User: The target is the metal ABC transporter ATPase from Pseudomonas.

Target sequence: MNLHRLTELAVKGEIRELQLLSLEGGFYLARVKLDHAEMTLLGDDAKPLRIRSTTHLRDLLQRVPPFPCVLVQQCVHDEMCGVREGPIGALRVPFTLDSSV

Starting minibinder: PPEEEVSKEQYIIAFLFRLKQTIYIMENPENYDLSDEKDKEEYYEDIGYAFDDLIEIAYLYYKQNYA

Expert: All structures and binding outcomes here are computational estimates, and none has been measured.

User: Binder Ile13, in helix 1, rests against target Leu91. Is I13E an upgrade over the starting design?

Expert: No, it's a predicted downgrade, so Ile13 stays. The variant has no reliably modelled pose, but a charge probably suits the nonpolar leucine poorly.

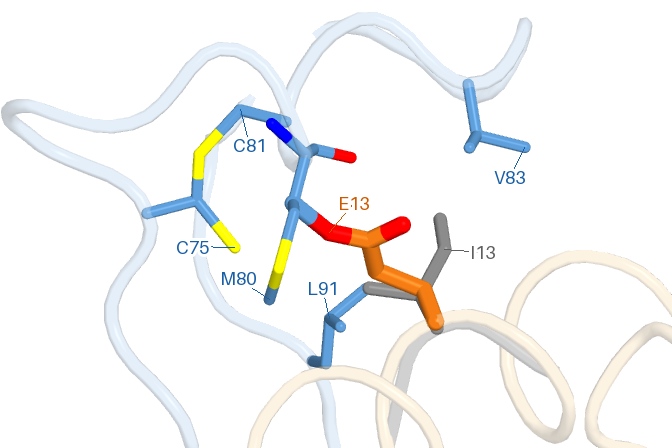
I13E near target Met80, Val83 and Leu91, with the old side chain gray, the new one orange and target residues blue. In every panel, a dashed line is a polar contact in that particular model; the text goes by what most predictions agree on, which may be fewer bonds.

User: Binder Phe17, in helix 1, lies against target Gln73. Would F17I make it bind any differently?

Expert: Yes, it's predicted to bind more strongly and becomes the running best. Ile17 still meets Gln73, though binder Val6 loses target Pro94. A smaller, branched hydrophobe may fit this strand more comfortably.

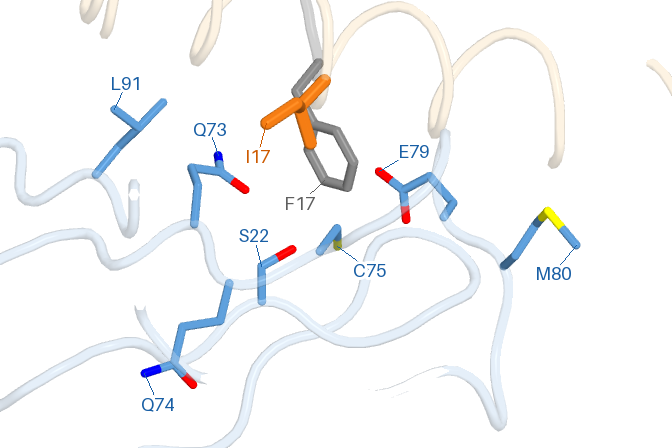
F17I near target Gln73, Met80 and Leu91.

User: Binder Glu42, in helix 2, grazes target Arg52. Can I order E42L without worrying about losing binding?

Expert: Yes, predicted binding holds steady, though the substitution isn't kept. Leu42 also grazes Arg52, while binder Glu45 stops resting against that arginine. The charge at 42 seems dispensable.

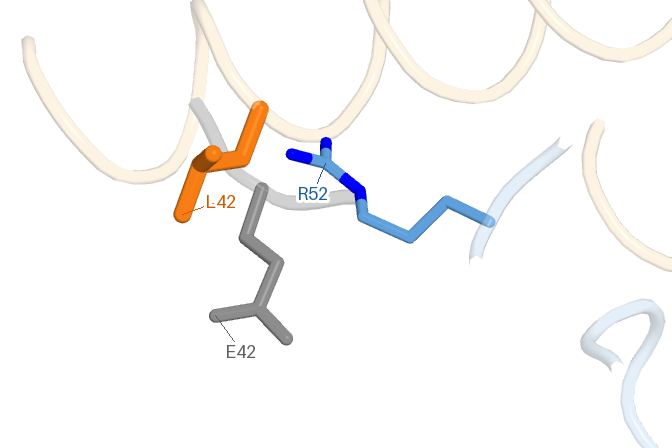
E42L beside target Arg52.

User: In binder helix 2, Tyr49 covers target Arg52, Ser53, Thr55 and His56, while Glu56 forms a salt bridge with target Arg58. Is Y49W with E56N enhancing, neutral or detrimental for affinity?

Expert: Detrimental in the prediction, so neither is kept. Trp49 misses Ser53, and Asn56 trades the bridge for hydrogen bonds to target Thr54 and Thr55. Among other shifts, binder Arg18 loses target Tyr28. Either substitution could be responsible.

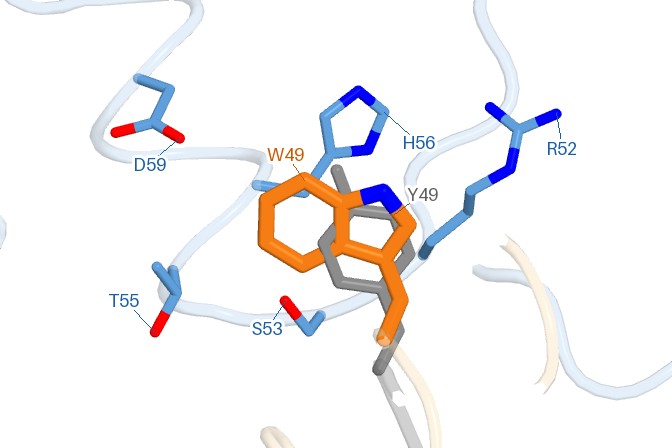
Y49W near target Arg52, Ser53, Thr55 and His56.

User: E56D shortens the binder acid that pairs with target Arg58. Is it an upgrade over the running best?

Expert: No, it's a computed downgrade and is dropped. Asp56 keeps the bridge and adds a hydrogen bond to target Thr54, so the contacts don't explain the loss. Perhaps a short polar group fills this site poorly.

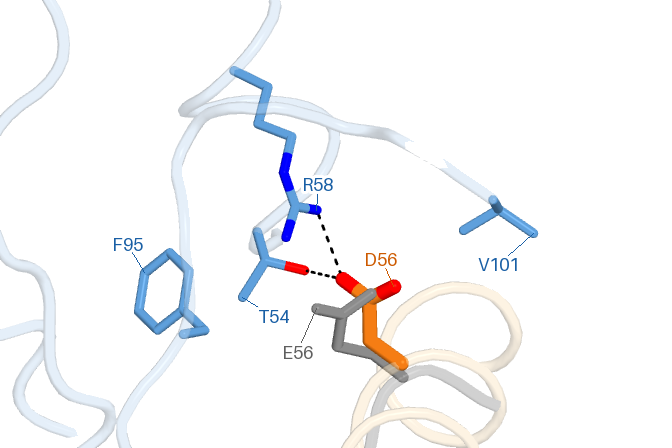
E56D near target Thr54 and Arg58.

User: Binder Lys63, in helix 2, has no lasting target contact. Would K63V change binding?

Expert: No, predicted binding is essentially unchanged, and Lys63 stays. Val63 finds no partner either, which probably explains the indifference, although binder Ile13 gains contact with target Met80.

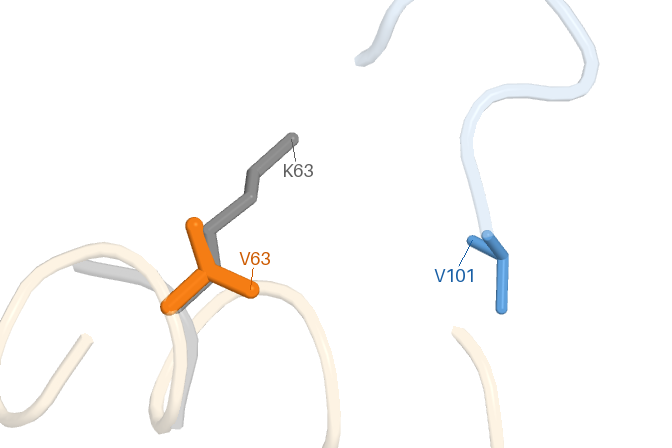
K63V with target Val101.

User: Binder Asp46, in helix 2, forms a salt bridge with target Arg52. Can I order D46S without risking binding?

Expert: No, binding is expected to drop, so Asp46 stays. The variant's placement is uncertain, but neutral serine presumably cannot replace the charge pairing.

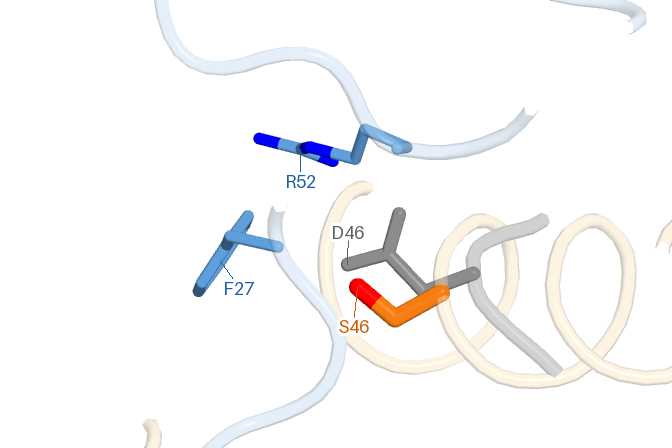
D46S near target Phe27 and Arg52.

User: Binder Pro1, in the opening loop, has no regular partner, and Tyr59, in helix 2, leans on target Val101. How would you classify the effect of P1N with Y59S on affinity?

Expert: Enhancing, as modelled, and this becomes the running best. Asn1 just brushes target Pro68, while Ser59 has no consistent contact. These contacts don't account for the gain, and neither substitution can be credited alone.

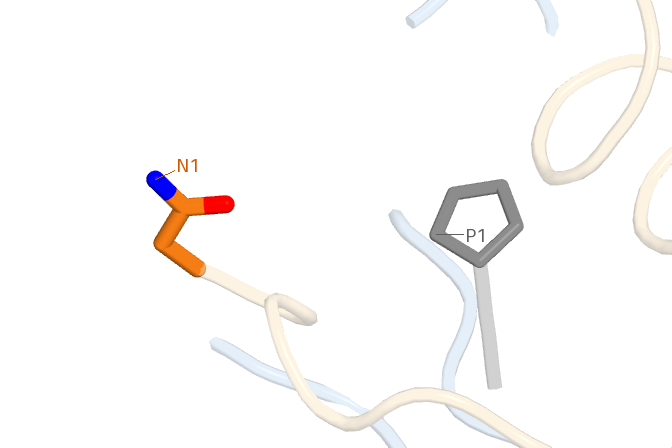
P1N with the old binder laid onto the new pose and no target residue close enough to draw.

User: D46I puts a hydrophobe in place of the binder acid paired with target Arg52. Is it an upgrade?

Expert: No, it's a large predicted downgrade and is discarded. No dependable pose emerges. Since serine and isoleucine both lose ground here, the negative charge is probably what matters.

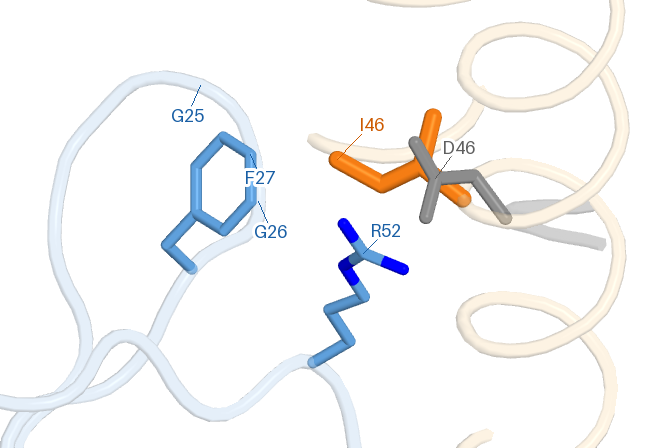
D46I near target Gly26, Phe27 and Arg52.

User: Binder Asp52, in helix 2, rests on target Thr55 and hydrogen-bonds to it. Would the D52S variant bind any differently?

Expert: No, it's modelled to bind about equally, and Asp52 stays. Ser52 loses the packing but keeps the hydrogen bond, suggesting that a small polar group is enough.

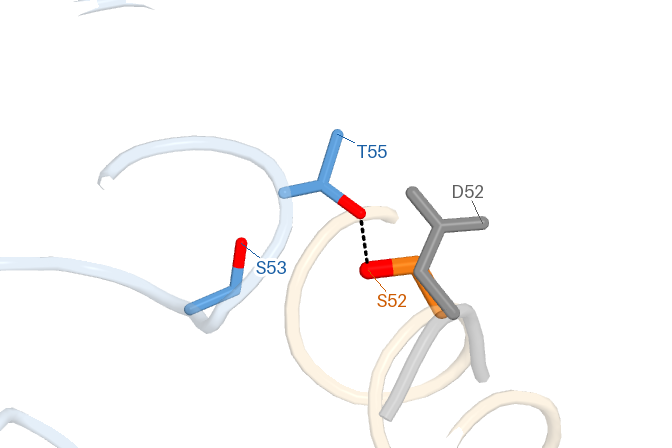
D52S near target Ser53 and Thr55.

User: E56L removes the binder's charged partner for target Arg58. Can I order it without losing binding?

Expert: Yes, binding is predicted to improve, making this the running best. Leu56 nestles against target Thr54, Phe95 and Val101. Binder Asp53 gains packing with Thr54, while binder Leu60 loses Phe95. Covering this largely nonpolar patch appears to be worth more than the salt bridge, which also fits aspartate's poor showing.

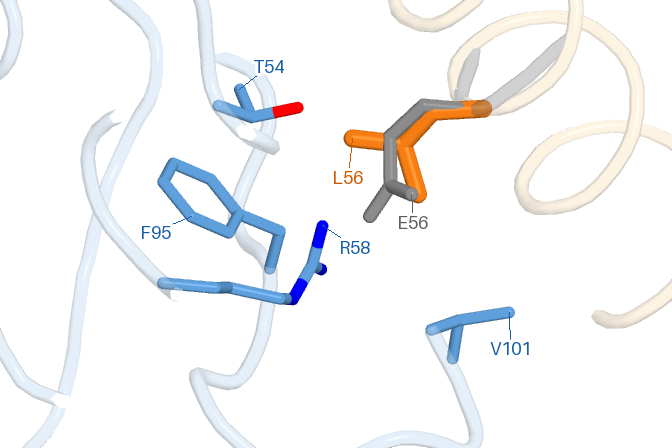
E56L near target Thr54, Arg58, Phe95 and Val101.

User: Binder Tyr24, in helix 1, touches target Gly25. Binder Asp53, in helix 2, hydrogen-bonds to target Tyr28 and Thr54 and lies against Ser53 and Thr54. Is Y24E with D53Y enhancing, neutral or detrimental?

Expert: Strongly detrimental to predicted affinity, so both are dropped. The complex can't be modelled with confidence. A bulky ring may disrupt Asp53's hydrogen bonds, but Y24E could also contribute.

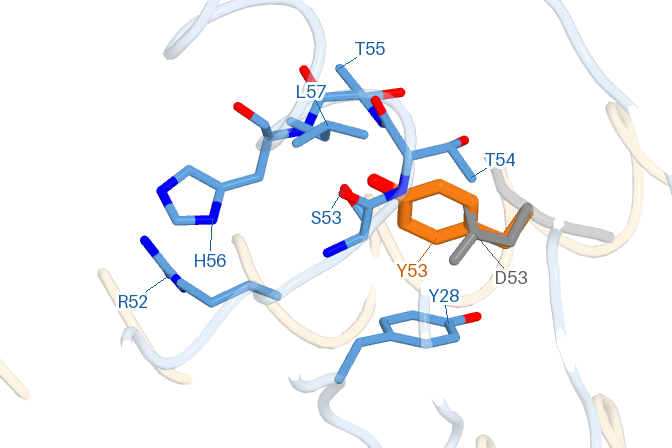
D53Y near target Tyr28, Ser53 and Thr54, with the variant laid onto the earlier design's pose.

User: Binder Glu9, in helix 1, makes no persistent target contact. Is E9M an upgrade?

Expert: No, it's a predicted sideways move and isn't kept. Met9 also stays unengaged, probably explaining the lack of effect, though binder Tyr24 loses target Gly25.

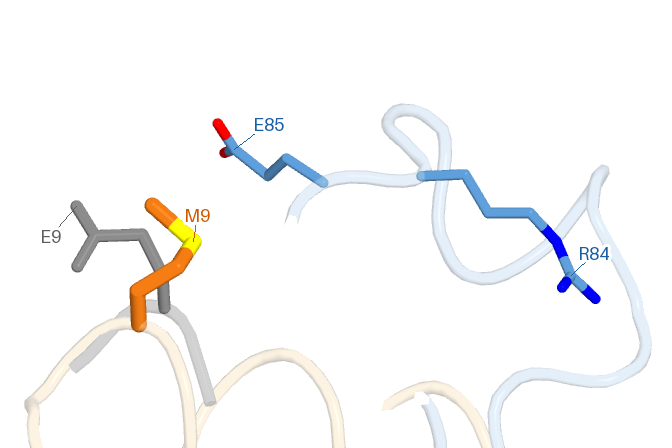
E9M near target Arg84 and Glu85.

User: Binder Gln10, in helix 1, skims target Leu91, and binder Leu60, in helix 2, meets target Val101. Would Q10F with L60Y alter binding?

Expert: Yes, computed binding is far weaker, and both are discarded. Phe10 contacts target Cys75, Gly89 and Leu91, and Tyr60 contacts target Val93 and Pro94. However, the binder shifts, and its Ile13, Tyr24 and Glu45 lose their packing against target Leu91, Gly25 and Arg52, respectively. One or both rings may push it into a poorer position.

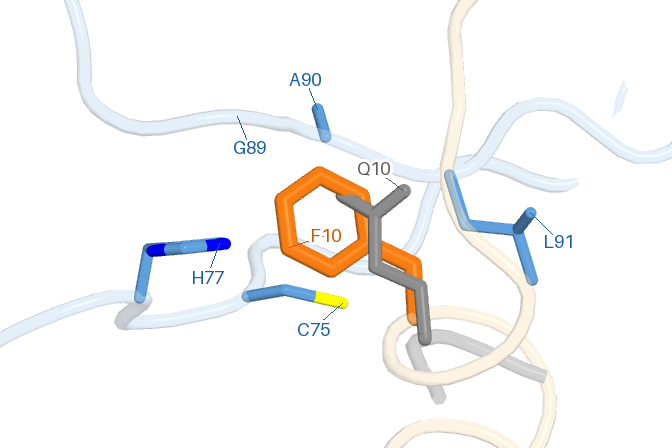
Q10F near target Cys75, Gly89 and Leu91, with the old binder laid onto the new pose.

User: Binder Val6, in the opening loop, lightly touches target Arg92 and Pro94. Can I order V6I without sacrificing binding?

Expert: Yes, binding is expected to hold steady, though Val6 stays. Ile6 settles against target Val93, apparently too small a change to matter.

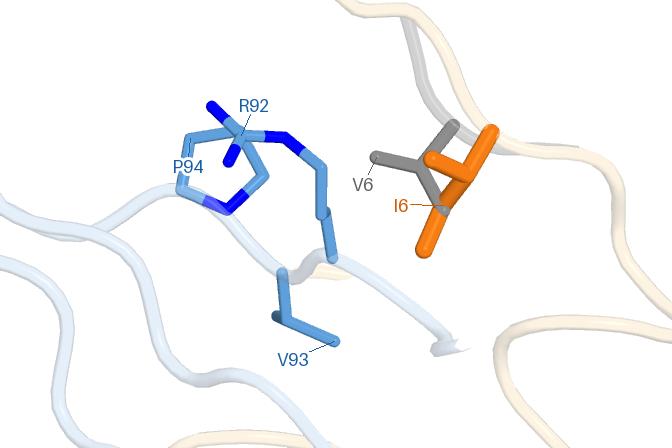
V6I near target Arg92, Val93 and Pro94.

User: In binder helix 1, Gln10 skims target Leu91, while Arg18 lies against target Tyr28 and hydrogen-bonds to it and to the backbone of target Gly26 and Arg52. How would you classify Q10D with R18K?

Expert: Enhancing for predicted affinity, so both join the running best. Asp10 forms a salt bridge with target Arg84 and presses against Leu91. Lys18 keeps the Gly26 and Tyr28 hydrogen bonds. Binder Ile13 and Asp53 gain packing with target Arg84 and Tyr28, respectively. The new charge pair is a plausible contributor, but neither substitution is tested alone.

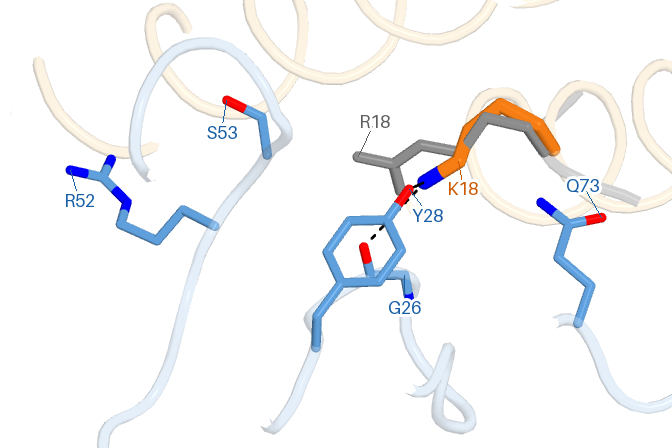
R18K near target Gly26, Tyr28 and Arg52.

User: Binder Ala14, in helix 1, only just reaches target Gln73, Leu91 and Val93. Is A14Q an upgrade?

Expert: No, it's a modelled downgrade, so Ala14 stays. Gln14 hydrogen-bonds to Leu91's backbone and lies against Leu91 and Val93. The added contacts don't explain the loss, though burying a larger polar group may be costly.

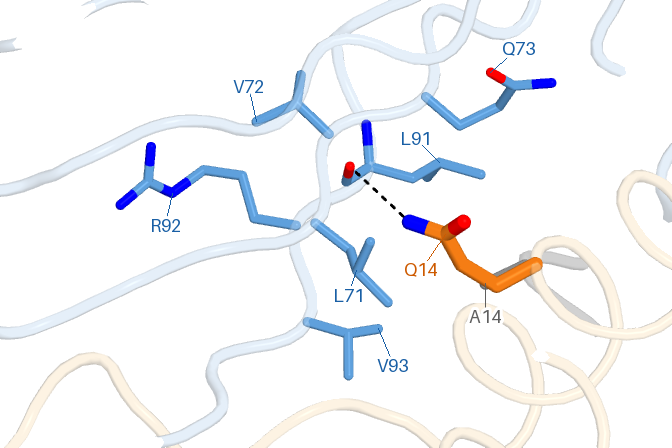
A14Q near target Gln73, Leu91 and Val93.

User: Binder Gln21, in helix 1, hydrogen-bonds to target Ser22 and touches Gly26. Binder Leu56 covers target Thr54, Phe95 and Val101. Would the variant with Q21Y and L56N bind any differently?

Expert: Yes, far more weakly in the prediction, and neither is kept. There is no trustworthy pose. Crowding at 21, lost nonpolar packing at 56, or both could be responsible.

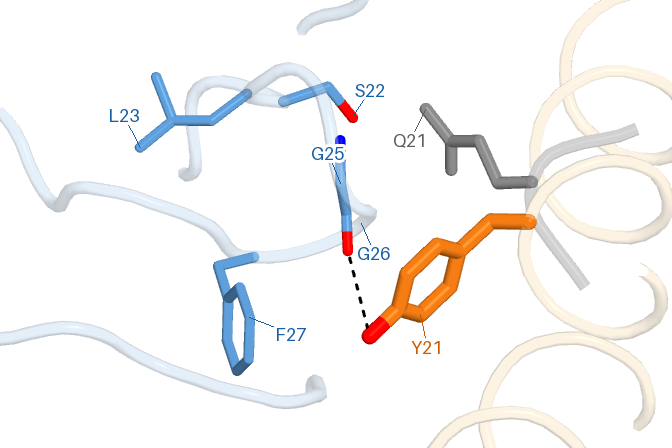
Q21Y near target Ser22, Gly25 and Gly26.

User: Which design is best overall?

Expert: The one carrying P1N, Q10D, F17I, R18K, E56L and Y59S. It is predicted to bind far better than the start, with a confidently modelled interface.

Final sequence: NPEEEVSKEDYIIAFLIKLKQTIYIMENPENYDLSDEKDKEEYYEDIGYAFDDLILIASLYYKQNYA

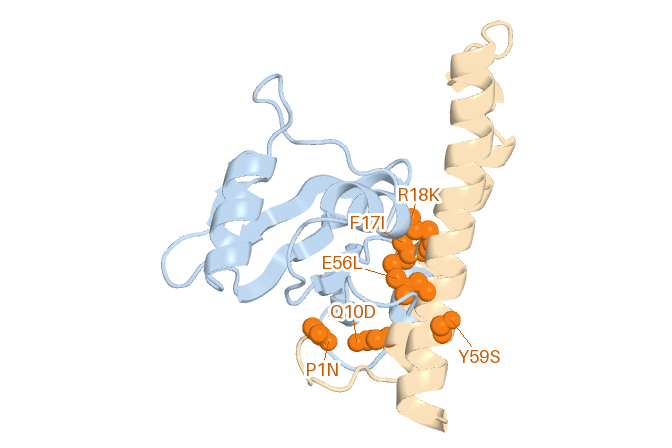
The final complex, with the target pale blue, the binder pale orange and side chains that differ from the start as orange spheres.

User: What does this target want from a binder?

Expert: The predictions favor aliphatic side chains at binder positions 13, 17 and 56: isoleucine against target Leu91, isoleucine against target Gln73, and leucine over target Thr54, Phe95 and Val101. They also favor an acid at 46 for target Arg52, and a small residue at 14. Single substitutions support each of these.

Less certainly, paired substitutions favor binder Asp10 beside target Arg84, Lys18 and Asp53 hydrogen-bonding to target Tyr28, Gln21 reaching target Ser22, and Tyr49 covering the target surface around Arg52 and His56. Binder positions 6, 9, 42, 52 and 63 tolerate the substitutions tried.

The predictions disfavor an acid at binder position 13, losing the charge at 46 and short polar residues at 56. They also suggest caution with larger aromatic side chains at 10, 21, 49, 53 and 60, although each of those is tested only alongside another substitution.